Substitutions in a minibinder against the Maf protein

The target is the septum formation protein Maf from Gammaproteobacteria, possibly a single domain of it.

Target sequence: MLPLVLASTSPYRAQLLEKLGLPFETASPEVDERRHEHESPVELVRRLAEAKARAVRERFPAALIIGSDQVACVEEEILGKPGSEKKAIAQLLHMRGRRVTFHTGLCLFNSAEDRVLVSCEDYHVHFRELNKHQVRRYVKKEQPFDCAGSFKS

Starting binder, 72 residues: MSRVEITKKISLIWFLEQLRRLKSAGIDAESIFGLSPVDDDGDDYENLFSVEVEAEDAEKVEKIFDEALANQ

The predicted pose of the binder on its target:
């Protein structure tokens, strides 16, 4: 039975995996997450999910390694990390009343056999009308400056 | 009114996992994000996630969400 490894530093992804009741290890993947020219959001998350799983291969040469990546989009625009309070407010106001699509890439990499399975799931979430006061108070409280889409994940 | 809204104060990644479970159960749900006051006398807001589903599915949806919260 191959050990299970989560190639992620996300405590939320680790918490989700723990609910399956299977023992696993975590490892930090270090990959270049830059989007390639002409790469669609789906292509990006699939590629990065696989890249993250493969990135820890030398540490786990005989394991089932899980990699994942997720982006949030409005239409075809990938929502980045705002980096500042003003940009976070602007981003949330840009998203109000619109449909935000989450693309989640998932990779299961068998490092012993050099075999991969990659998938992508999409979820659509409608953002309610949000007034400027609500957005400003939310951003001041949650400080979501490293959160893609400016809302706390 | 044949559709109902079920609202939870949970994280995004947890909410998306619940959407996966609803989809697997064949439940047609519209997903909604908004902001809710933290309390009545404060001026702070927090995440509010909800699903809009047919009333006949409401009990199944509540059970799915309750199982997730029990494991939180």
């Amino acid at each position: 039975m191959l050990p299970l490894v989560l190639a992620s530093t996300s405590p939320y992804r680790a918490q989700l995996l723990e609910k399956l009741g299977l023992p696993f290890e975590t490892a930090s993947p270090e990959v270049d997450e830059r989007r390639h020219e002409h790469e669609s959001p789906v292509e990006l998350v699939r590629r990065l999910a696989e890249a993250k799983a493969r990135a820890v291969r030398e540490r786990f040469p005989a394991a089932l390694i899980i990699g994942s990546d997720q982006v949030a989009c409005v239409e075809e625009e990938i929502l980045g990390k705002p980096g500042s309070e003003k940009k976070a407010i602007a981003q949330l106001l840009h998203m109000r009343g619109r449909r935000v699509t989450f693309h989640t890439g998932l990779c299961l990499f068998n490092s012993a056999e050099d075999r991969v399975l990659v998938s992508c799931e999409d979820y659509h979430v409608h953002f309610r009308e949000l007034n400027k006061h609500q957005v400003r108070r939310y951003v001041k409280k949650e400080q979501p400056f490293d959160c893609a889409g400016s809302f706390k994940s | 009114m044949s559709r109902v809204e079920i609202t939870k104060k949970i994280s995004l990644i947890w909410f998306l996992e619940q959407l996966r479970r609803l989809k697997s159960a064949g439940i047609d749900a519209e997903s909604i994000f908004g902001l809710s006051p933290v309390d009545d006398d404060g001026d702070d807001y927090e995440n509010l996630f909800s699903v809009e589903v047919e009333a006949e599915d409401a009990e199944k949806v509540e059970k799915i969400f309750d199982e997730a919260l029990a494991n939180q």

The target site includes a strand running from E121 to F127, the loop bearing R128 and L130, and a helix from H133 to K141. Nearby lie F102, the terminal residues F151 to S153, and helical Y12, L16 and K19. All structures and outcomes here come from computational prediction rather than measurement.

Each mutant is compared with the parent, the best design so far. Substituted positions always belong to the binder.

The first mutant has E to P at position 5, I to V at 32 and Y to F at 45, all in strands. E5 forms a salt bridge with target R128, I32 rests against that arginine, and Y45 meets target Q134 and R137. Is this mutant predicted to bind less well than the parent?

Result: Yes, weaker binding is predicted. V32 keeps its contact and F45 adds target Y138, but P5 holds nothing steadily. Losing the salt bridge or placing proline in a strand may be responsible, though neither is tested alone.

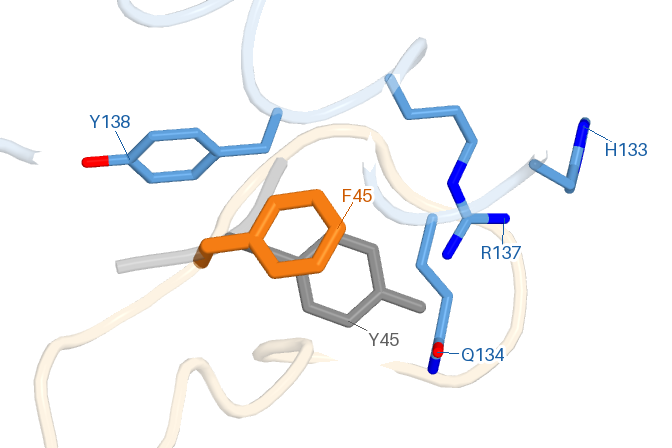
Y to F at position 45 beside target Q134, R137 and Y138, with the old side chain gray, the new one orange and target residues blue. These views use one predicted model apiece and draw its polar contacts as dashes; only those that persist from model to model count as bonds in the text.

Next come E to Q at position 5, L to Y at 19 and E to D at 46. E5 pairs with target R128, helical L19 leans on target Y123, and E46 only grazes target Y138 and E142. Do these substitutions improve predicted binding?

Result: No, they make it far worse. The model cannot place this mutant confidently, so no contacts are available to explain the loss.

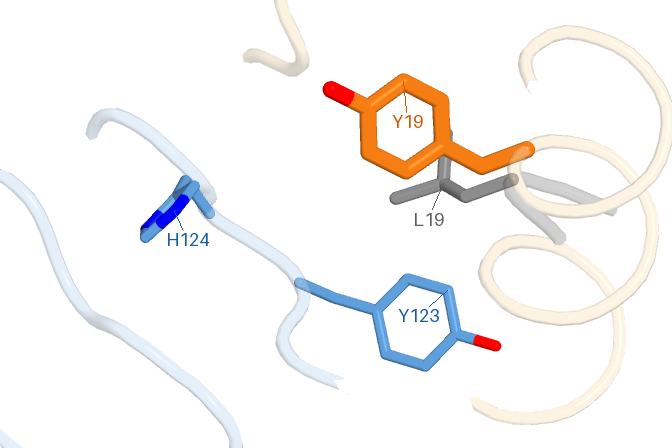
L to Y at position 19, with target Y123 and H124.

Consider S to D at position 31, in the binder's second strand. S31 sits against target V125 and makes a backbone hydrogen bond with target H126. Can this mutant out-bind the parent in the prediction?

Result: No, it falls far short, and no reliable binding arrangement emerges. A charged carboxylate is plausibly hard to accommodate beside a valine where the strands pair.

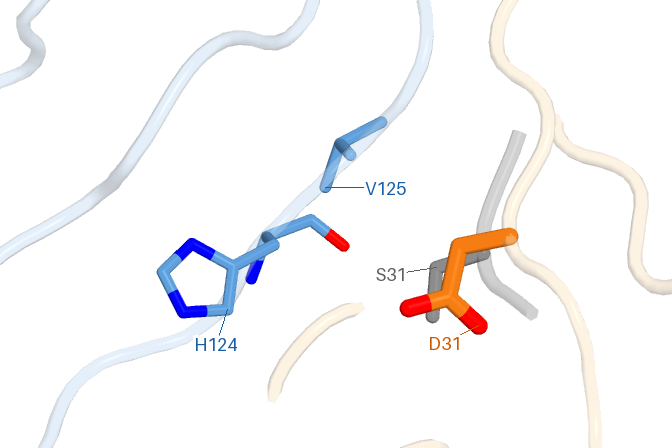
S to D at position 31, with target H124 and V125.

Along the same strand, take G to D at position 34, where glycine hardly reaches target R128 and L130. Statement: this would impair predicted recognition of the target. True?

Result: Not true; predicted recognition improves. D34 lies against target R128 and forms a salt bridge with it, while binder L35 gains target V135. The added side chain probably helps by engaging an accessible, oppositely charged neighbor. This mutant becomes the parent.

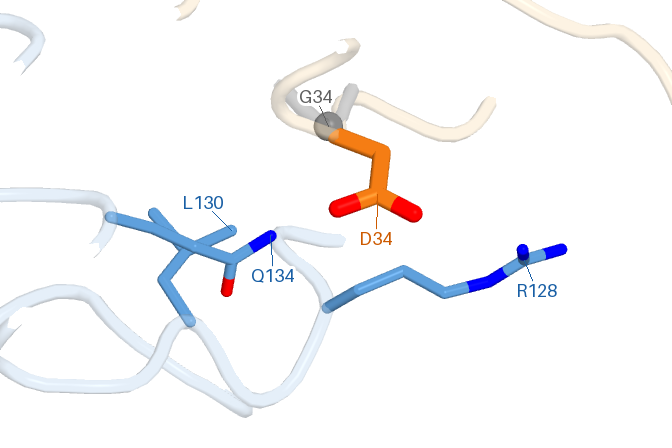
G to D at position 34, with target R128, L130 and Q134.

Now try L to Q at position 12, in the first helix. L12 nestles against target F102, F151 and S153, and its backbone bonds to that serine. Is modelled binding impaired?

Result: Yes, severely. Q12 still touches target F151 and hydrogen-bonds to the backbone of target K152, but loses F102 and S153. A polar amide seems a poor replacement for leucine among aromatic rings.

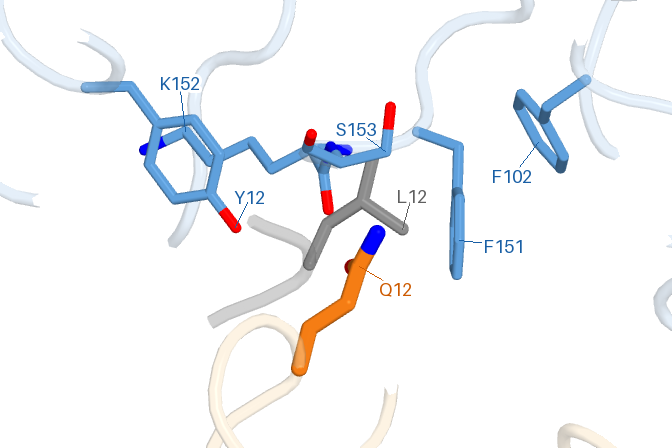
L to Q at position 12, with target F102, F151, K152 and S153.

The next substitution is I to Y at position 32, where isoleucine contacts target R128. Would this mutant be expected to bind less well than the parent?

Result: No, better binding is expected. Y32 spans target H126 and R128, and binder S31 gains a backbone hydrogen bond to H126. The broad ring likely covers these flat side chains well, and the gain comes even though D34 loses its salt bridge. The parent now carries D34 and Y32.

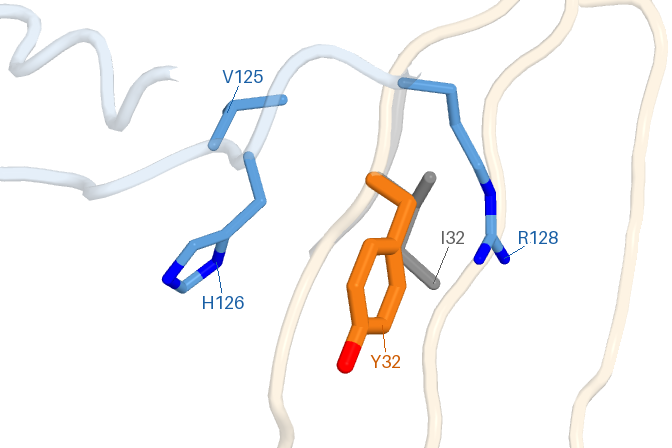
I to Y at position 32, with target V125, H126 and R128.

In the third strand, take N to Q at position 47. N47 touches target Y138 and hydrogen-bonds both to it and to the backbone of target K152. Does the substitution improve predicted binding?

Result: No, it is roughly neutral. Q47 keeps those bonds and also rests against K152. Either amide apparently reaches the same partners, and the parent stays.

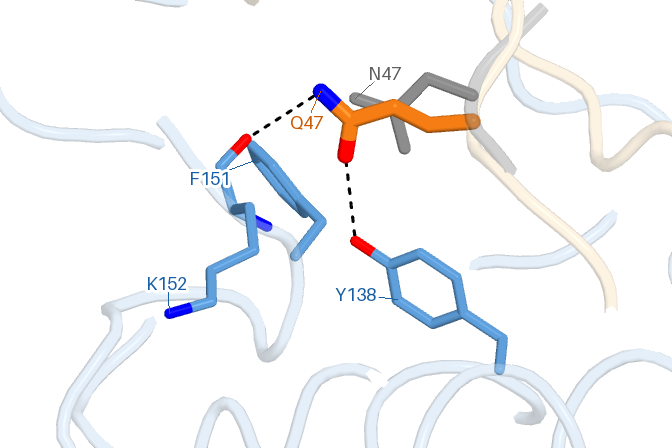
N to Q at position 47, with target Y138, F151 and K152.

This mutant combines E to I at position 5, L to P at 12 and L to Y at 16. E5 pairs with target R128, L12 meets target F102, F151 and S153, and binder L16 meets target F102 and Y123. Can it out-bind the parent in the model?

Result: No, it falls far short. Y16 adds hydrogen bonds to target Q70 and T104, but I5 has no stable partner and P12 loses F102 and S153. Proline may also distort the helix, though the blame cannot be apportioned.

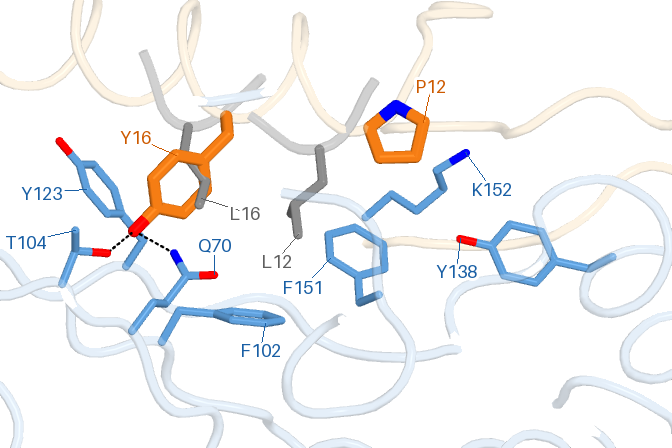
L to Y at position 16 and L to P at 12, with target Q70, F102, Y123 and F151.

Take D to E at loop position 43. D43 lies against target R137, forming a salt bridge and a backbone hydrogen bond. Statement: this would impair modelled recognition. True?

Result: Not true; modelled recognition stays steady. E43 retains only the backbone bond, suggesting that this salt bridge contributes little. The parent is unchanged.

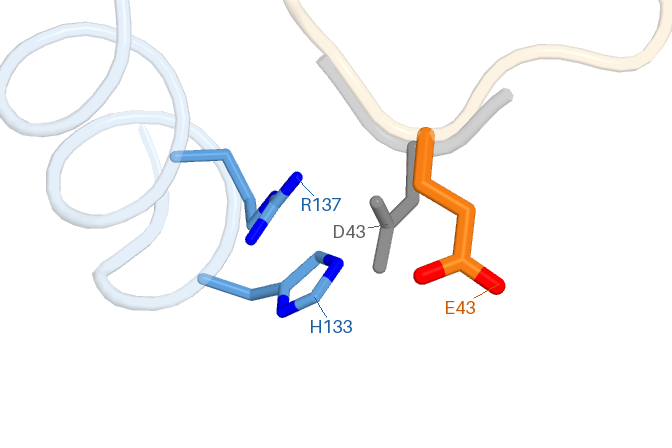
D to E at position 43, with target H133 and R137.

Next are I to V at position 13, K to I at 23 and L to W at 35. I13 touches target Y12 and L16, K23 brushes target D122 and Y123, and L35 fits among target L130, Q134, V135 and Y138. Is predicted binding impaired?

Result: Yes, greatly, and the complex cannot be modelled with confidence. Tryptophan may be too bulky for the leucine's space, but the other substitutions could also contribute.

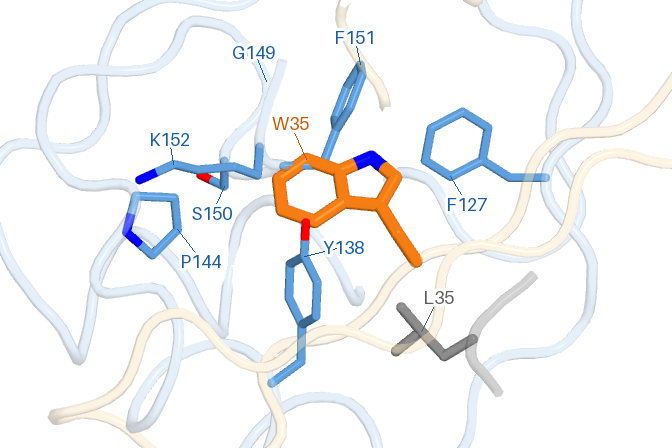
L to W at position 35, superimposed on the parent's pose, with target F127, Y138 and F151.

Consider I to N at position 13 alone, replacing the helical residue that touches target Y12 and L16. Is this mutant predicted to bind less well than the parent?

Result: No, comparable binding is predicted. N13 leaves target L16, stays against Y12, and gains hydrogen bonds involving the backbone with Y12 and S153. Polar contacts may offset the lost nonpolar one. The parent keeps I13.

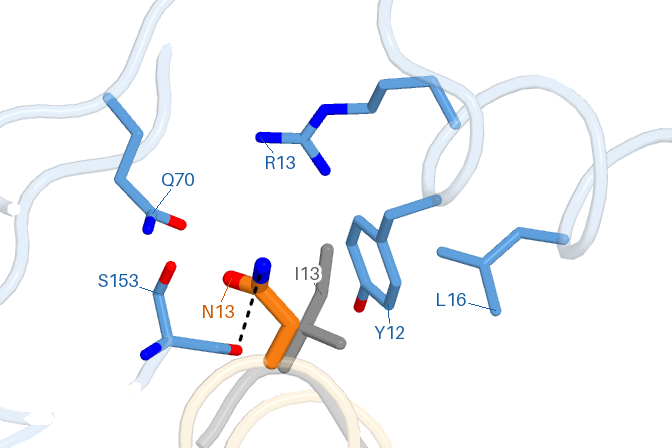
I to N at position 13, with target Y12, L16 and S153.

Does I to M at position 13, replacing that same contact with target Y12 and L16, improve computed binding?

Result: No, it is roughly neutral, and is not kept. M13 touches target Y12 and S153, with a backbone hydrogen bond to Y12. This position appears to accept quite different side chains.

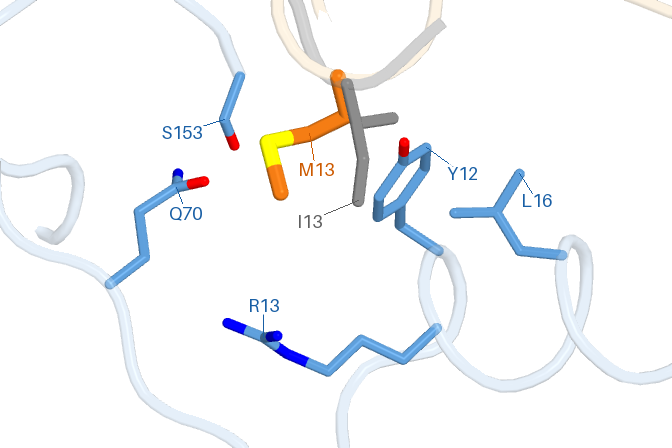
I to M at position 13, with target Y12, L16 and S153.

In the first strand, take R to K at position 3, which has no lasting contact with the target. Can this mutant out-bind the parent in the prediction?

Result: No, it ties, and the parent stays. K3 also has no steady partner, as seems reasonable for a charge-preserving swap away from the interface.

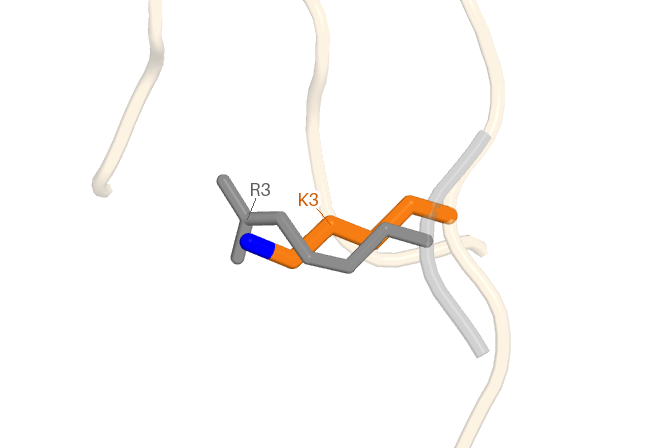
R to K at position 3, with no target residue near enough to draw.

Now combine L to A at position 16, D to N at 34 and E to D at 46. Binder L16 contacts target F102 and Y123, D34 contacts target R128, and E46 skims target Y138. Statement: these would impair predicted recognition. True?

Result: True, predicted recognition suffers badly. A16 loses F102, N34 stays against R128, and D46 has no steady contact. Binder D43 and D44 also lose their salt bridges with target R137. A gap left by alanine is one possible cause among several.

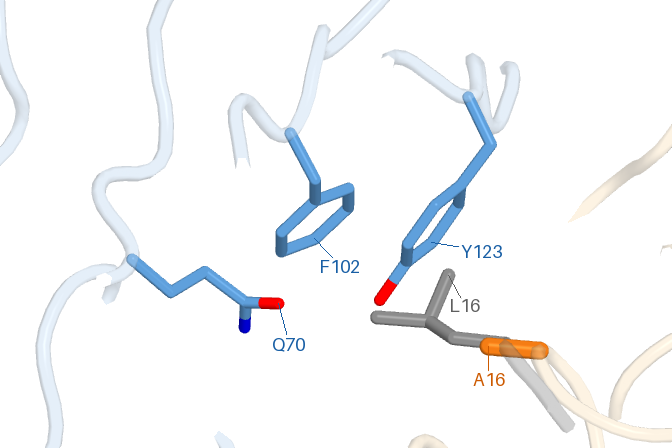
L to A at position 16, with target Q70, F102 and Y123.

Take L to I at position 16 alone, where leucine lies against target F102 and Y123. Is modelled binding impaired?

Result: Yes, it is impaired. I16 touches the same rings, while binder D44 switches its salt bridge from target R137 to K141. The local contacts do not explain the loss; isoleucine's branching near the backbone may suit this helix less well.

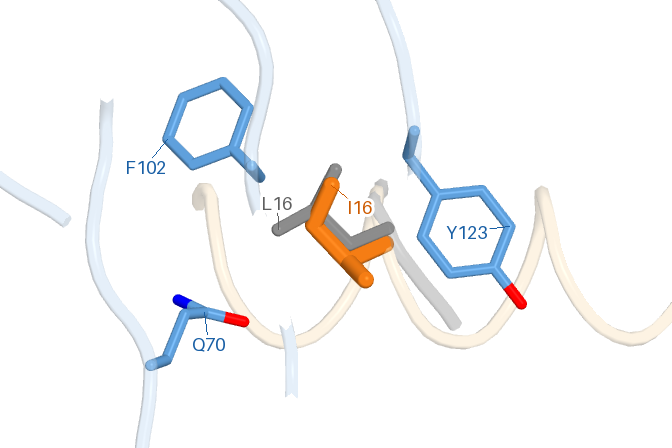
L to I at position 16, with target Q70, F102 and Y123.

This mutant has I to N at position 13, R to I at 21 and N to Q at 47. I13 touches target Y12 and L16, helical R21 has no steady partner, and N47 bonds to target Y138 and K152. Would it be expected to bind less well than the parent?

Result: No, better binding is expected, and all three substitutions pass into the parent. N13 hydrogen-bonds with target Y12 and S153, Q47 keeps its bonds and lies against K152, and I21 remains without steady contact. Binder W14 gains target Y12, and Y45 gains target H133. N13 and Q47 are each neutral alone and I21 is never tried alone, so the gain belongs to the combination.

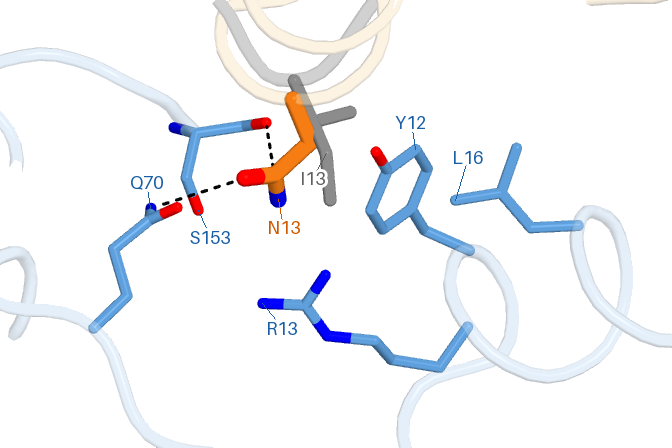
I to N at position 13, with target Y12, R13, L16 and S153.

Next come F to L at position 15, L to M at 16 and Y to H at 32. F15 grazes target V125, binder L16 meets target F102 and Y123, and Y32 covers target H126 and R128. Do they improve predicted binding?

Result: No, they are roughly neutral and are not kept. M16 and H32 preserve those contacts, and H32 adds a hydrogen bond to R128. L15 makes no steady contact, and binder W14 loses target Y12, L16 and K19. Gains and losses may cancel.

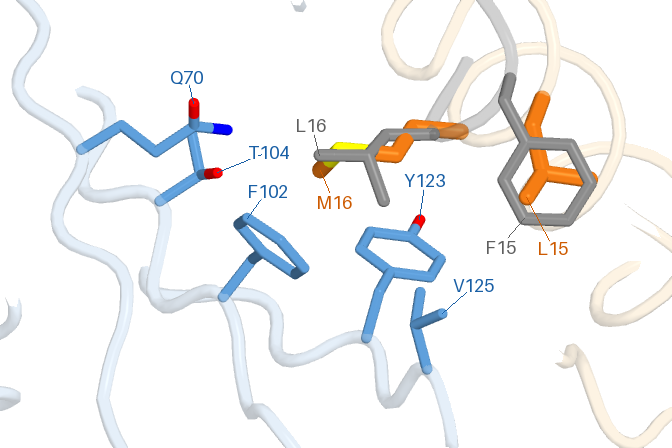
L to M at position 16 and F to L at 15, with target F102, Y123 and V125.

Take D to Q at position 43. Here D43 hydrogen-bonds to target H133 and holds target R137 through packing, a salt bridge and a backbone bond. Can this mutant out-bind the parent in the model?

Result: No, it ties. Q43 keeps only the backbone bond, as glutamate does, again suggesting that the side chain's contacts are dispensable.

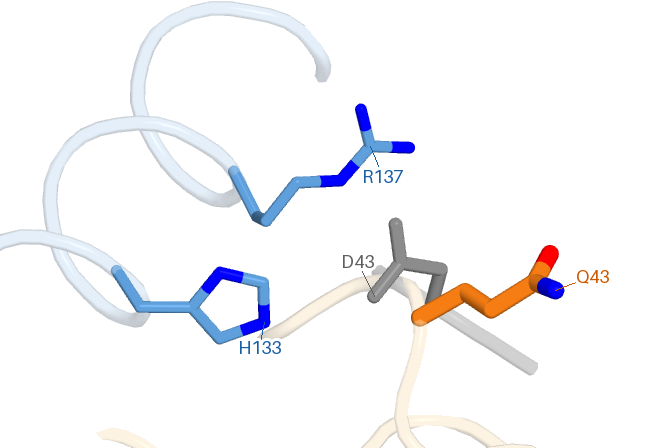
D to Q at position 43, with target H133 and R137.

The best design overall carries N13, I21, Y32, D34 and Q47. Its interface is confidently modelled, and it is predicted to bind far better than the starting design.

Final sequence: MSRVEITKKISLNWFLEQLRILKSAGIDAESYFDLSPVDDDGDDYEQLFSVEVEAEDAEKVEKIFDEALANQ

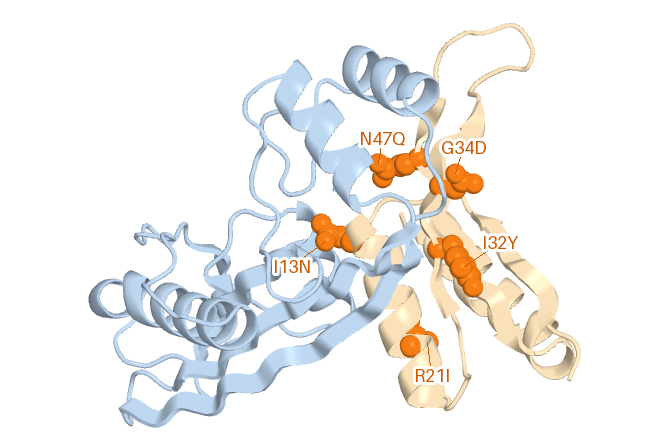
The final complex, with the target pale blue, the binder pale orange and the side chains that differ from the start as orange spheres.

The predictions favor a binder whose S31 and F33 pair through the backbone with target H126 and R128. They favor a ring at position 32 across those target residues and aspartate over glycine at 34, although its salt bridge need not persist. E5 and L35 are best retained, with the caution that their replacements are only tested alongside other substitutions.

In the binder's helix, the predictions favor leucine at positions 12 and 16 against target F102, F151 and Y123, with methionine at 16 tolerated in one combination. Position 47 takes either amide for bonding to target Y138 and K152, and N13, I21 and Q47 are favored together. Individually, positions 3, 13 and 43 accept the substitutions tried.

The clearest things to avoid, on these predictions, are aspartate at position 31, glutamine at 12 and isoleucine at 16. Proline at 5 or 12, alanine or tyrosine at 16, tyrosine at 19, tryptophan at 35 and aspartate at 46 remain suspect, since each appears only in combinations predicted to weaken binding.